Researcher: The binder covers a mostly helical surface of a GNAT family acetyltransferase from Propionibacteriaceae, where leucine, alanine and methionine side chains lie alongside charged loops. It is a 92-residue minibinder that meets this surface with two helices and the loop between them.

The target sequence is: MAPPRYRSARRDESLLVAALTMQAARAEGRTIPEKFMDRFAETWLALDGQHPVWICEFDGEHVGFLQAARIRPLPWPGVSGGGELREERLFVRAEHAAQGFDVGLRAAAAAWSASRGVRWVPADG

The starting binder is: MSEEEARRRVERLLREIKFIVEFADLTNEMAFRFGKNMAKRVIESGYSADDIKEIKENLLRLLKENGFSDETIERTREYWERKIKEYERRNQ

Modeller: Every verdict on binding here comes from a prediction, and the structures too are computed rather than measured. Each mutant is built on and compared with the reference, meaning the best design so far.

Researcher: In the binder's first helix, Glu16 rests against target Leu16, close to the like charge of target Glu13. Does E16Q make this a better binder?

Modeller: No, it is predicted to be about the same. Gln16 keeps the Leu16 contact and hydrogen-bonds to Glu13, so the original repulsion probably costs little. The starting design remains the reference.

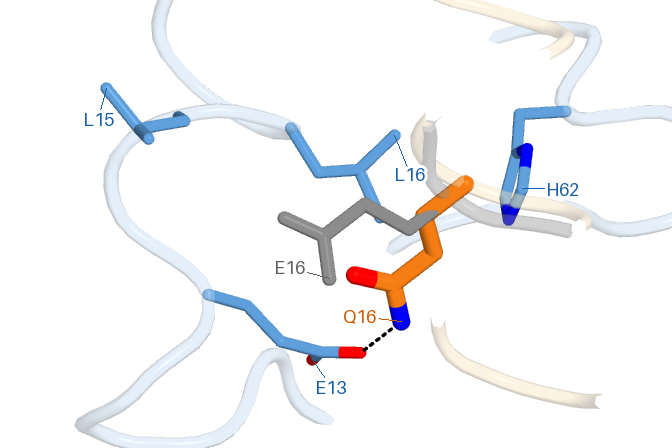
E16Q near target Glu13, Leu16 and His62, with the old side chain gray, the new one orange and target residues blue. Dashes in these pictures mark polar contacts in a single prediction; the description keeps to bonds found in a majority of the models.

Researcher: Binder Phe19, on the same helix, lies against target Leu16, Leu20 and His62. How would you rate F19V?

Modeller: Most likely harmful to predicted binding, so it is dropped. Valine only grazes His62 and reaches neither leucine, which suggests it is too short to cover this patch. Binder Asp25 also loses its salt bridge to target Arg26.

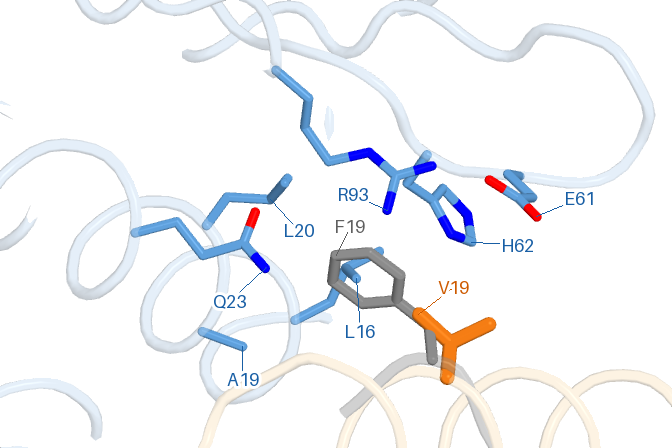
F19V beside target Leu16, Leu20 and His62.

Researcher: If that same phenylalanine became tryptophan, F19W, would binding suffer?

Modeller: No, predicted binding would improve, and this mutant becomes the reference. Trp19 keeps the phenylalanine's partners and extends to target Gln23 and Glu61, so the larger ring plausibly buries more surface. The Asp25 salt bridge disappears here too, making its loss a poor explanation for the valine result.

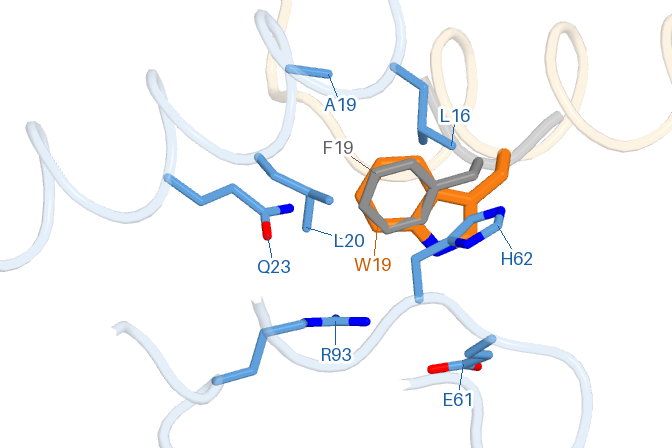
F19W among target Leu16, Leu20, Gln23, Glu61 and His62.

Researcher: Ala24, in the binder's loop, makes a backbone hydrogen bond to target Arg26. True or false: the A24F mutant binds less tightly than the reference.

Modeller: True, it is predicted to bind far less tightly. Phe24 keeps that bond and meets target Ala19, Leu20 and Gln23. However, binder Ile20 loses target Leu15 and Leu16, and binder Phe23 loses its backbone bond to target Gln23. The ring seems to wedge the first helix away, and alanine stays.

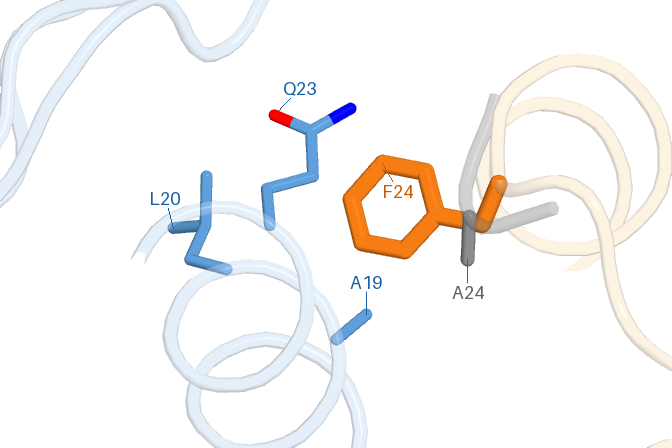
A24F with target Ala19, Leu20 and Gln23.

Researcher: Binder Phe23, at the end of the first helix, contributes only that backbone bond to target Gln23. Does F23Q make a better binder?

Modeller: Yes, in the prediction it does, and the change is carried forward. The new glutamine keeps the backbone bond and adds a hydrogen bond to target Arg93, while binder Trp19 gains one to target Glu61. A polar side chain apparently suits this charged edge better than a hydrophobic ring.

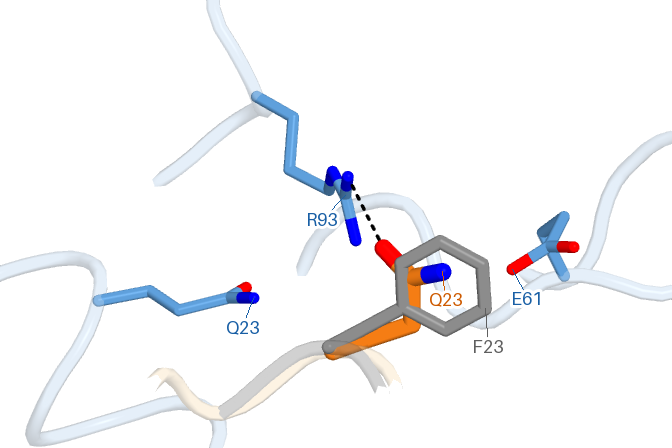
F23Q near target Gln23, Glu61 and Arg93.

Researcher: Binder Asp25, in the loop, has a backbone bond to target Arg26. Binder Arg33, on the second helix, leans on the like-charged target Lys35 and forms a salt bridge with target Asp38. Rate D25Y together with R33E.

Modeller: Harmful, most likely; computed binding weakens and neither is kept. Tyr25 preserves the backbone bond. Glu33 hydrogen-bonds to the backbone of target Lys35, Met37 and Asp38, but puts a negative charge beside Asp38. That repulsion may hurt, though the paired changes leave the blame unassigned.

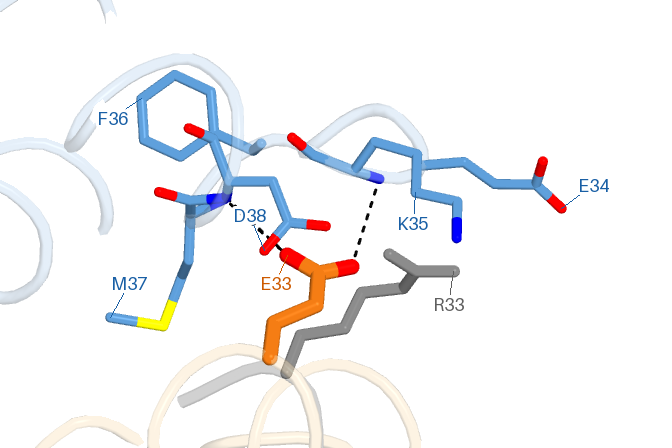
R33E alongside target Lys35, Met37 and Asp38.

Researcher: Binder Gln23 hydrogen-bonds to target Arg93 and has the backbone bond to target Gln23. If Q23E were made, would binding suffer?

Modeller: No, it is expected to hold steady, so glutamine stays. Glu23 keeps the backbone bond and forms a salt bridge with Arg93, but also sits near target Glu61. Attraction and repulsion may roughly cancel.

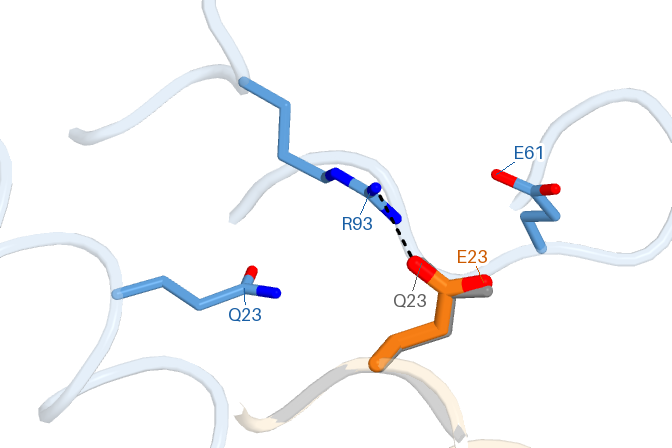
Q23E with target Gln23, Glu61 and Arg93.

Researcher: Phe34, in the binder's second helix, nestles against target Leu15 and Met37. True or false: F34P binds less tightly than the reference.

Modeller: True, and by a wide predicted margin, so it is discarded. No reliable bound arrangement emerges from which to read new contacts. Proline removes the aromatic ring and lacks the backbone hydrogen a helix needs, so it may damage both packing and fold.

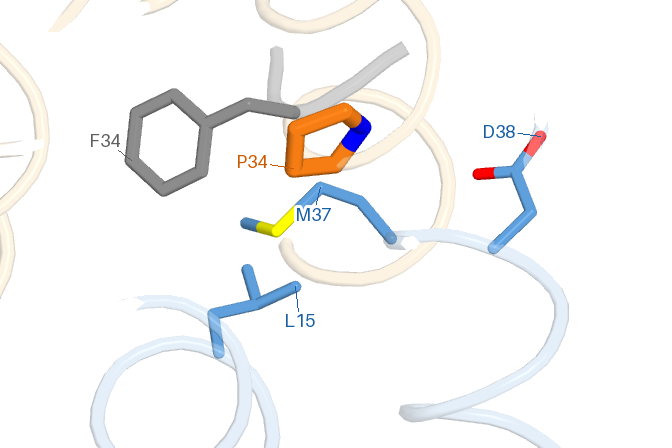
F34P near target Leu15, Met37 and Asp38.

Researcher: Binder Asp25 has its backbone bond to target Arg26. Binder Arg41, further along the second helix, touches target Asp12, bonds to its backbone and forms a salt bridge with it. Do D25E and R41K together make a better binder?

Modeller: No, modelled binding is much the same, and the reference stands. Both backbone bonds survive, and Lys41 still touches Asp12 without the salt bridge. That bridge looks dispensable, at least in this pairing.

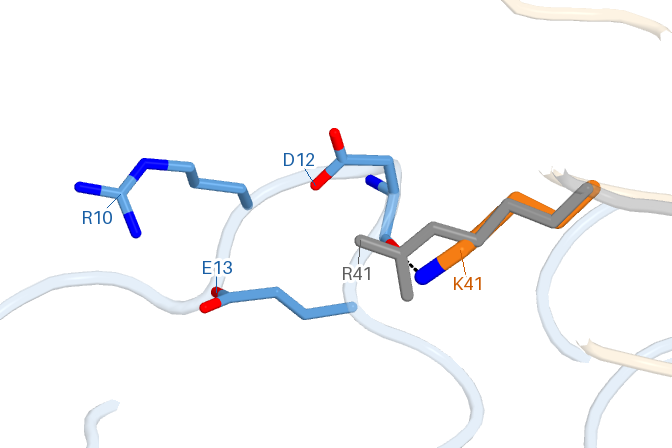
R41K beside target Arg10, Asp12 and Glu13.

Researcher: Binder Glu16 still lies on target Leu16, near target Glu13. How does E16D rate?

Modeller: Most likely harmful, according to the prediction, so glutamate stays. Asp16 gains a hydrogen bond to target His62 but leaves Leu16 and remains near Glu13, while binder Ile20 loses target Leu15. Since glutamine is tolerated here, reach seems to matter more than charge.

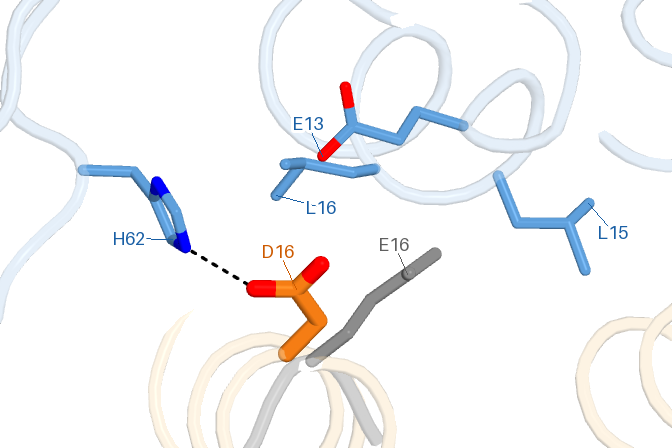
E16D among target Glu13, Leu15, Leu16 and His62.

Researcher: Arg12, in the binder's first helix, touches the like-charged target Arg10, and binder Glu16 contacts target Leu16. If R12W and E16Y were both made, would binding suffer?

Modeller: Yes, predicted binding would suffer greatly, and the pair is dropped. The binder cannot be placed on the target with confidence, so contacts offer no explanation. Two bulky aromatics may fit poorly at this charged edge, but neither can be singled out.

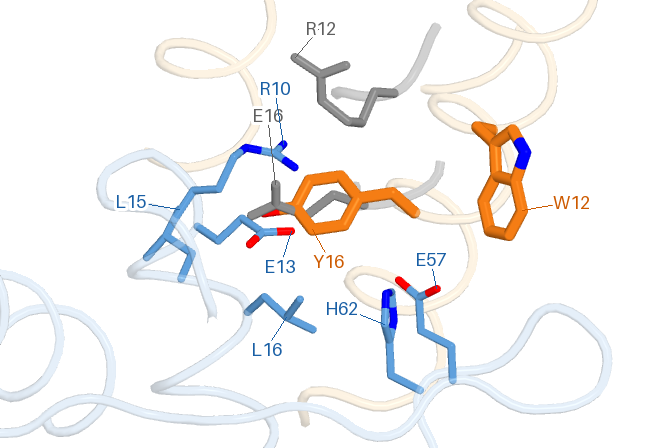
R12W and E16Y with target Arg10, Glu13, Leu16 and His62.

Researcher: Lys36, on the binder's second helix, forms a salt bridge with target Asp38. True or false: K36H binds less tightly than the reference.

Modeller: False; computed binding is roughly equal, and the change is not adopted. His36 makes no lasting target contact. Binder Arg33 and Asn37 still engage Asp38, which may be why the lysine is hardly missed.

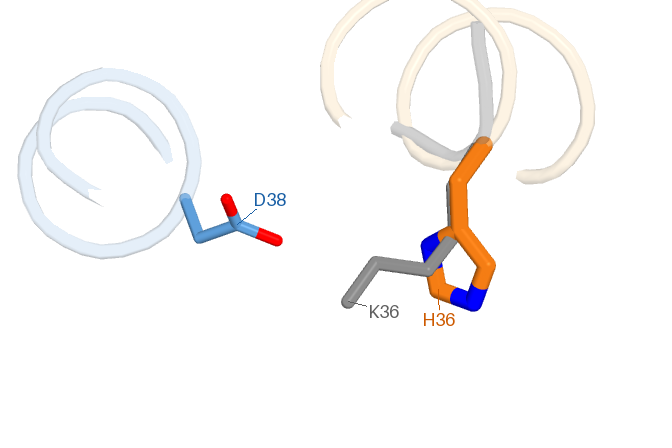
K36H near target Asp38.

Researcher: Binder Trp19 covers target Leu16, Leu20, Gln23 and His62, and hydrogen-bonds to target Glu61. Does W19L make a better binder?

Modeller: No, a far worse one is predicted, so tryptophan stays. Leu19 retains only His62, and binder Gln23 loses its backbone bond to target Gln23. As with valine, being hydrophobic seems insufficient without a broad ring to span the patch.

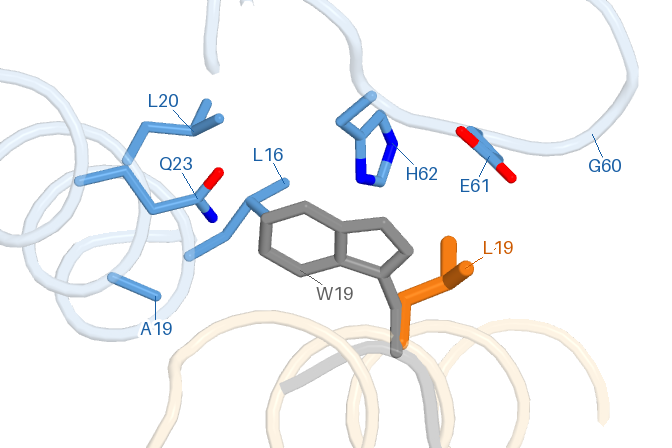
W19L among target Leu16, Leu20, Gln23, Glu61 and His62.

Researcher: Met38, in the binder's second helix, sits against target Leu15. Rate M38Y.

Modeller: Very harmful to predicted binding, most likely, and it is set aside. Tyr38 still touches Leu15, but binder Ala24 loses target Ala19, and binder Arg41 loses its packing and salt bridge with target Asp12. The rigid ring may displace the binder where flexible methionine fits.

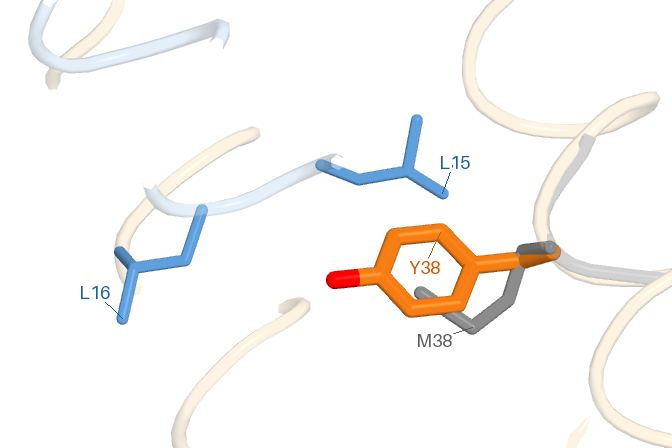
M38Y beside target Leu15 and Leu16.

Researcher: Binder Arg33 lies along target Lys35 and Asp38, with a salt bridge to the latter. If R33K were made, would binding suffer?

Modeller: Yes, modelled binding would suffer badly, so the reference stands. Lys33 keeps the Asp38 contact and bridge but leaves Lys35, while binder Met30 picks up target Met22. These small shifts do not explain so large a drop, though positive charge alone appears not to be enough.

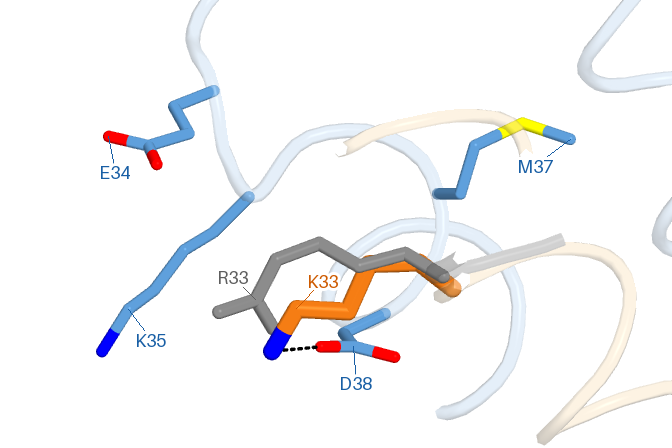
R33K with target Glu34, Lys35, Met37 and Asp38.

Researcher: Back to binder Phe34, against target Leu15 and Met37. True or false: F34W binds less tightly than the reference.

Modeller: True, far less tightly in the prediction, and phenylalanine is retained. Trp34 touches the same partners, but binder Ile20 loses Leu15, and binder Glu29 comes near the like charge of target Glu34. The extra bulk probably disturbs how the two helices share Leu15.

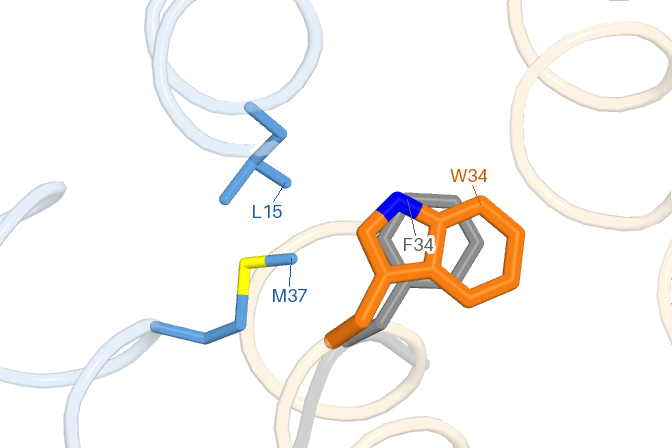
F34W next to target Leu15 and Met37.

Researcher: Met30, early in the binder's second helix, touches target Ile32, while binder Arg33 contacts target Lys35 and Asp38. Do M30Q and R33G together make a better binder?

Modeller: Yes, they are predicted to, and both enter the reference. Gln30 hydrogen-bonds to the backbone of target Ile32 and Pro33 and rests on target Glu34, while Gly33 just brushes target Met37 and Asp38. Binder Leu26 gains target Met22, and binder Thr27 touches and hydrogen-bonds to Glu34. Perhaps removing the long side chain lets glutamine settle against the target loop, but neither change is seen alone, so the credit belongs to the pair.

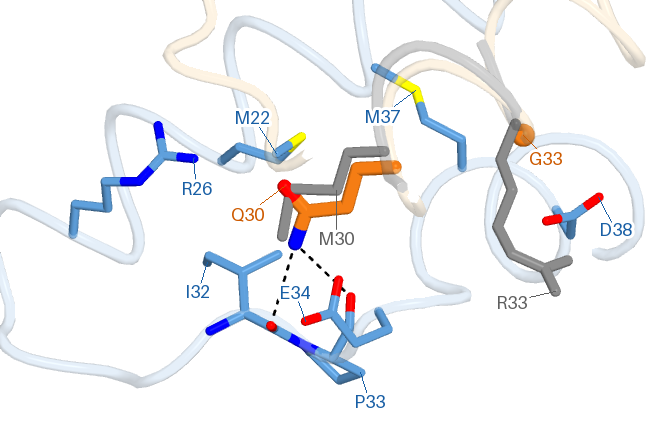
M30Q and R33G with target Met22, Ile32, Pro33, Glu34, Met37 and Asp38.

Researcher: In this reference, binder Trp19 contacts target Leu16, Leu20, Gln23 and His62. Rate the reversal, W19F.

Modeller: Neutral for computed binding, most likely, so tryptophan stays. Phe19 gives up target Gln23 but holds both leucines and His62. Tryptophan's earlier advantage seems to depend on the rest of the binder, whereas either ring covers the core of the patch.

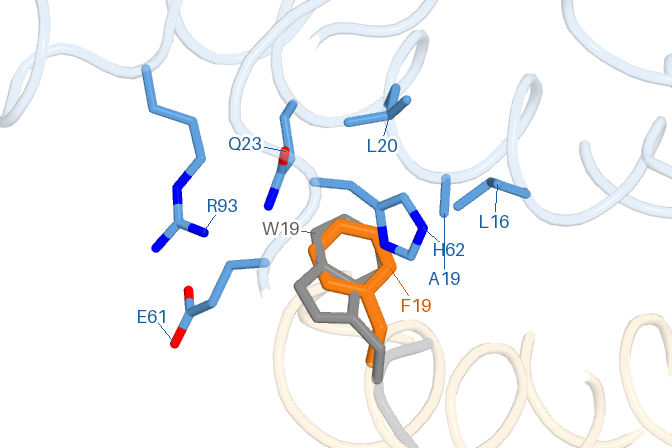
W19F among target Leu16, Leu20, Gln23 and His62.

Researcher: Binder Ala24 touches target Ala19 and has a backbone bond to target Arg26. Binder Asn37, on the second helix, contacts target Leu15 and Ala41 and hydrogen-bonds to target Asp38. If A24G and N37L were made, would binding suffer?

Modeller: Yes, a large loss is predicted, and neither is kept. Gly24 retains the backbone bond but loses Ala19. Leu37 touches target Leu15, Met37 and Asp38, but its side chain cannot hydrogen-bond. Binder Leu26 and Thr27 also let go of target Met22 and Glu34. A looser loop, the missing hydrogen bond, or both could be responsible.

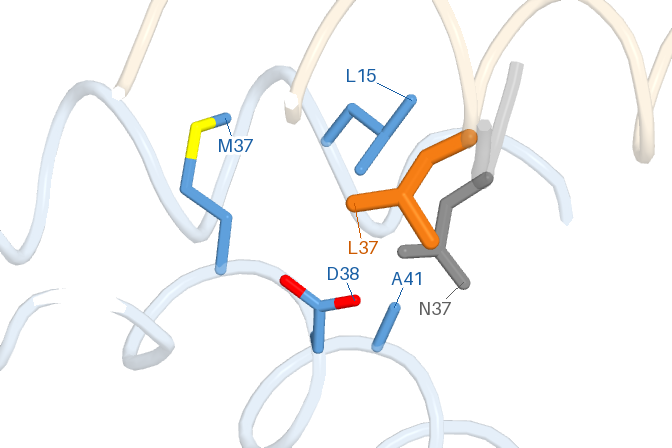
N37L near target Leu15, Met37, Asp38 and Ala41.

Researcher: Which design comes out best overall?

Modeller: The one carrying F19W, F23Q, M30Q and R33G. It is predicted to bind far better than the start, with a confidently modelled interface.

Its sequence is: MSEEEARRRVERLLREIKWIVEQADLTNEQAFGFGKNMAKRVIESGYSADDIKEIKENLLRLLKENGFSDETIERTREYWERKIKEYERRNQ

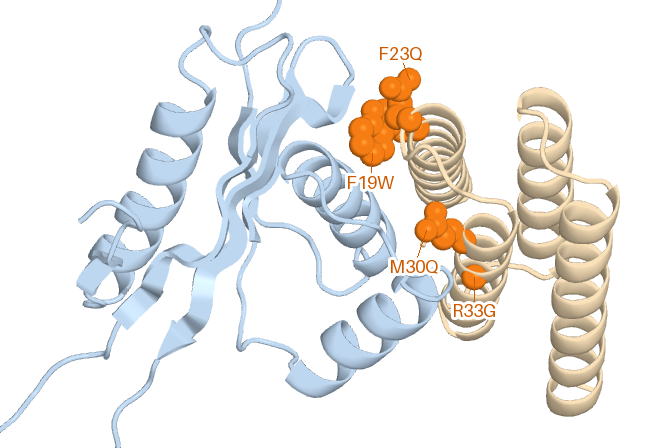
The whole final complex, with the target pale blue, the binder pale orange and side chains that differ from the start as orange spheres.

Researcher: What does this target want from a binder?

Modeller: The predictions favor closely fitted hydrophobic side chains over target Leu15, Leu16, Ala19 and Leu20. On the binder, that means tryptophan or phenylalanine at position 19, supported by Ile20, a small Ala24, Phe34 and flexible Met38. Position 16 does best with glutamate or glutamine, long enough to reach target Leu16.

Around that core they favor polar partners: glutamine or glutamate at binder position 23 for target Arg93, and binder Gln30, paired with Gly33, for the backbone of target Ile32 and Pro33. The best design also keeps binder Asn37 bonded to target Asp38, while the salt bridges from binder positions 36 and 41 appear optional.

In the binder, they argue against smaller aliphatic residues at 19, aspartate at 16, lysine at 33, proline at 34, and added aromatic bulk at 24, 34 or 38. The pairs D25Y with R33E, R12W with E16Y, and A24G with N37L are also disfavored. A larger side chain is expected to help only where it has room to fit without costing its neighbors their packing.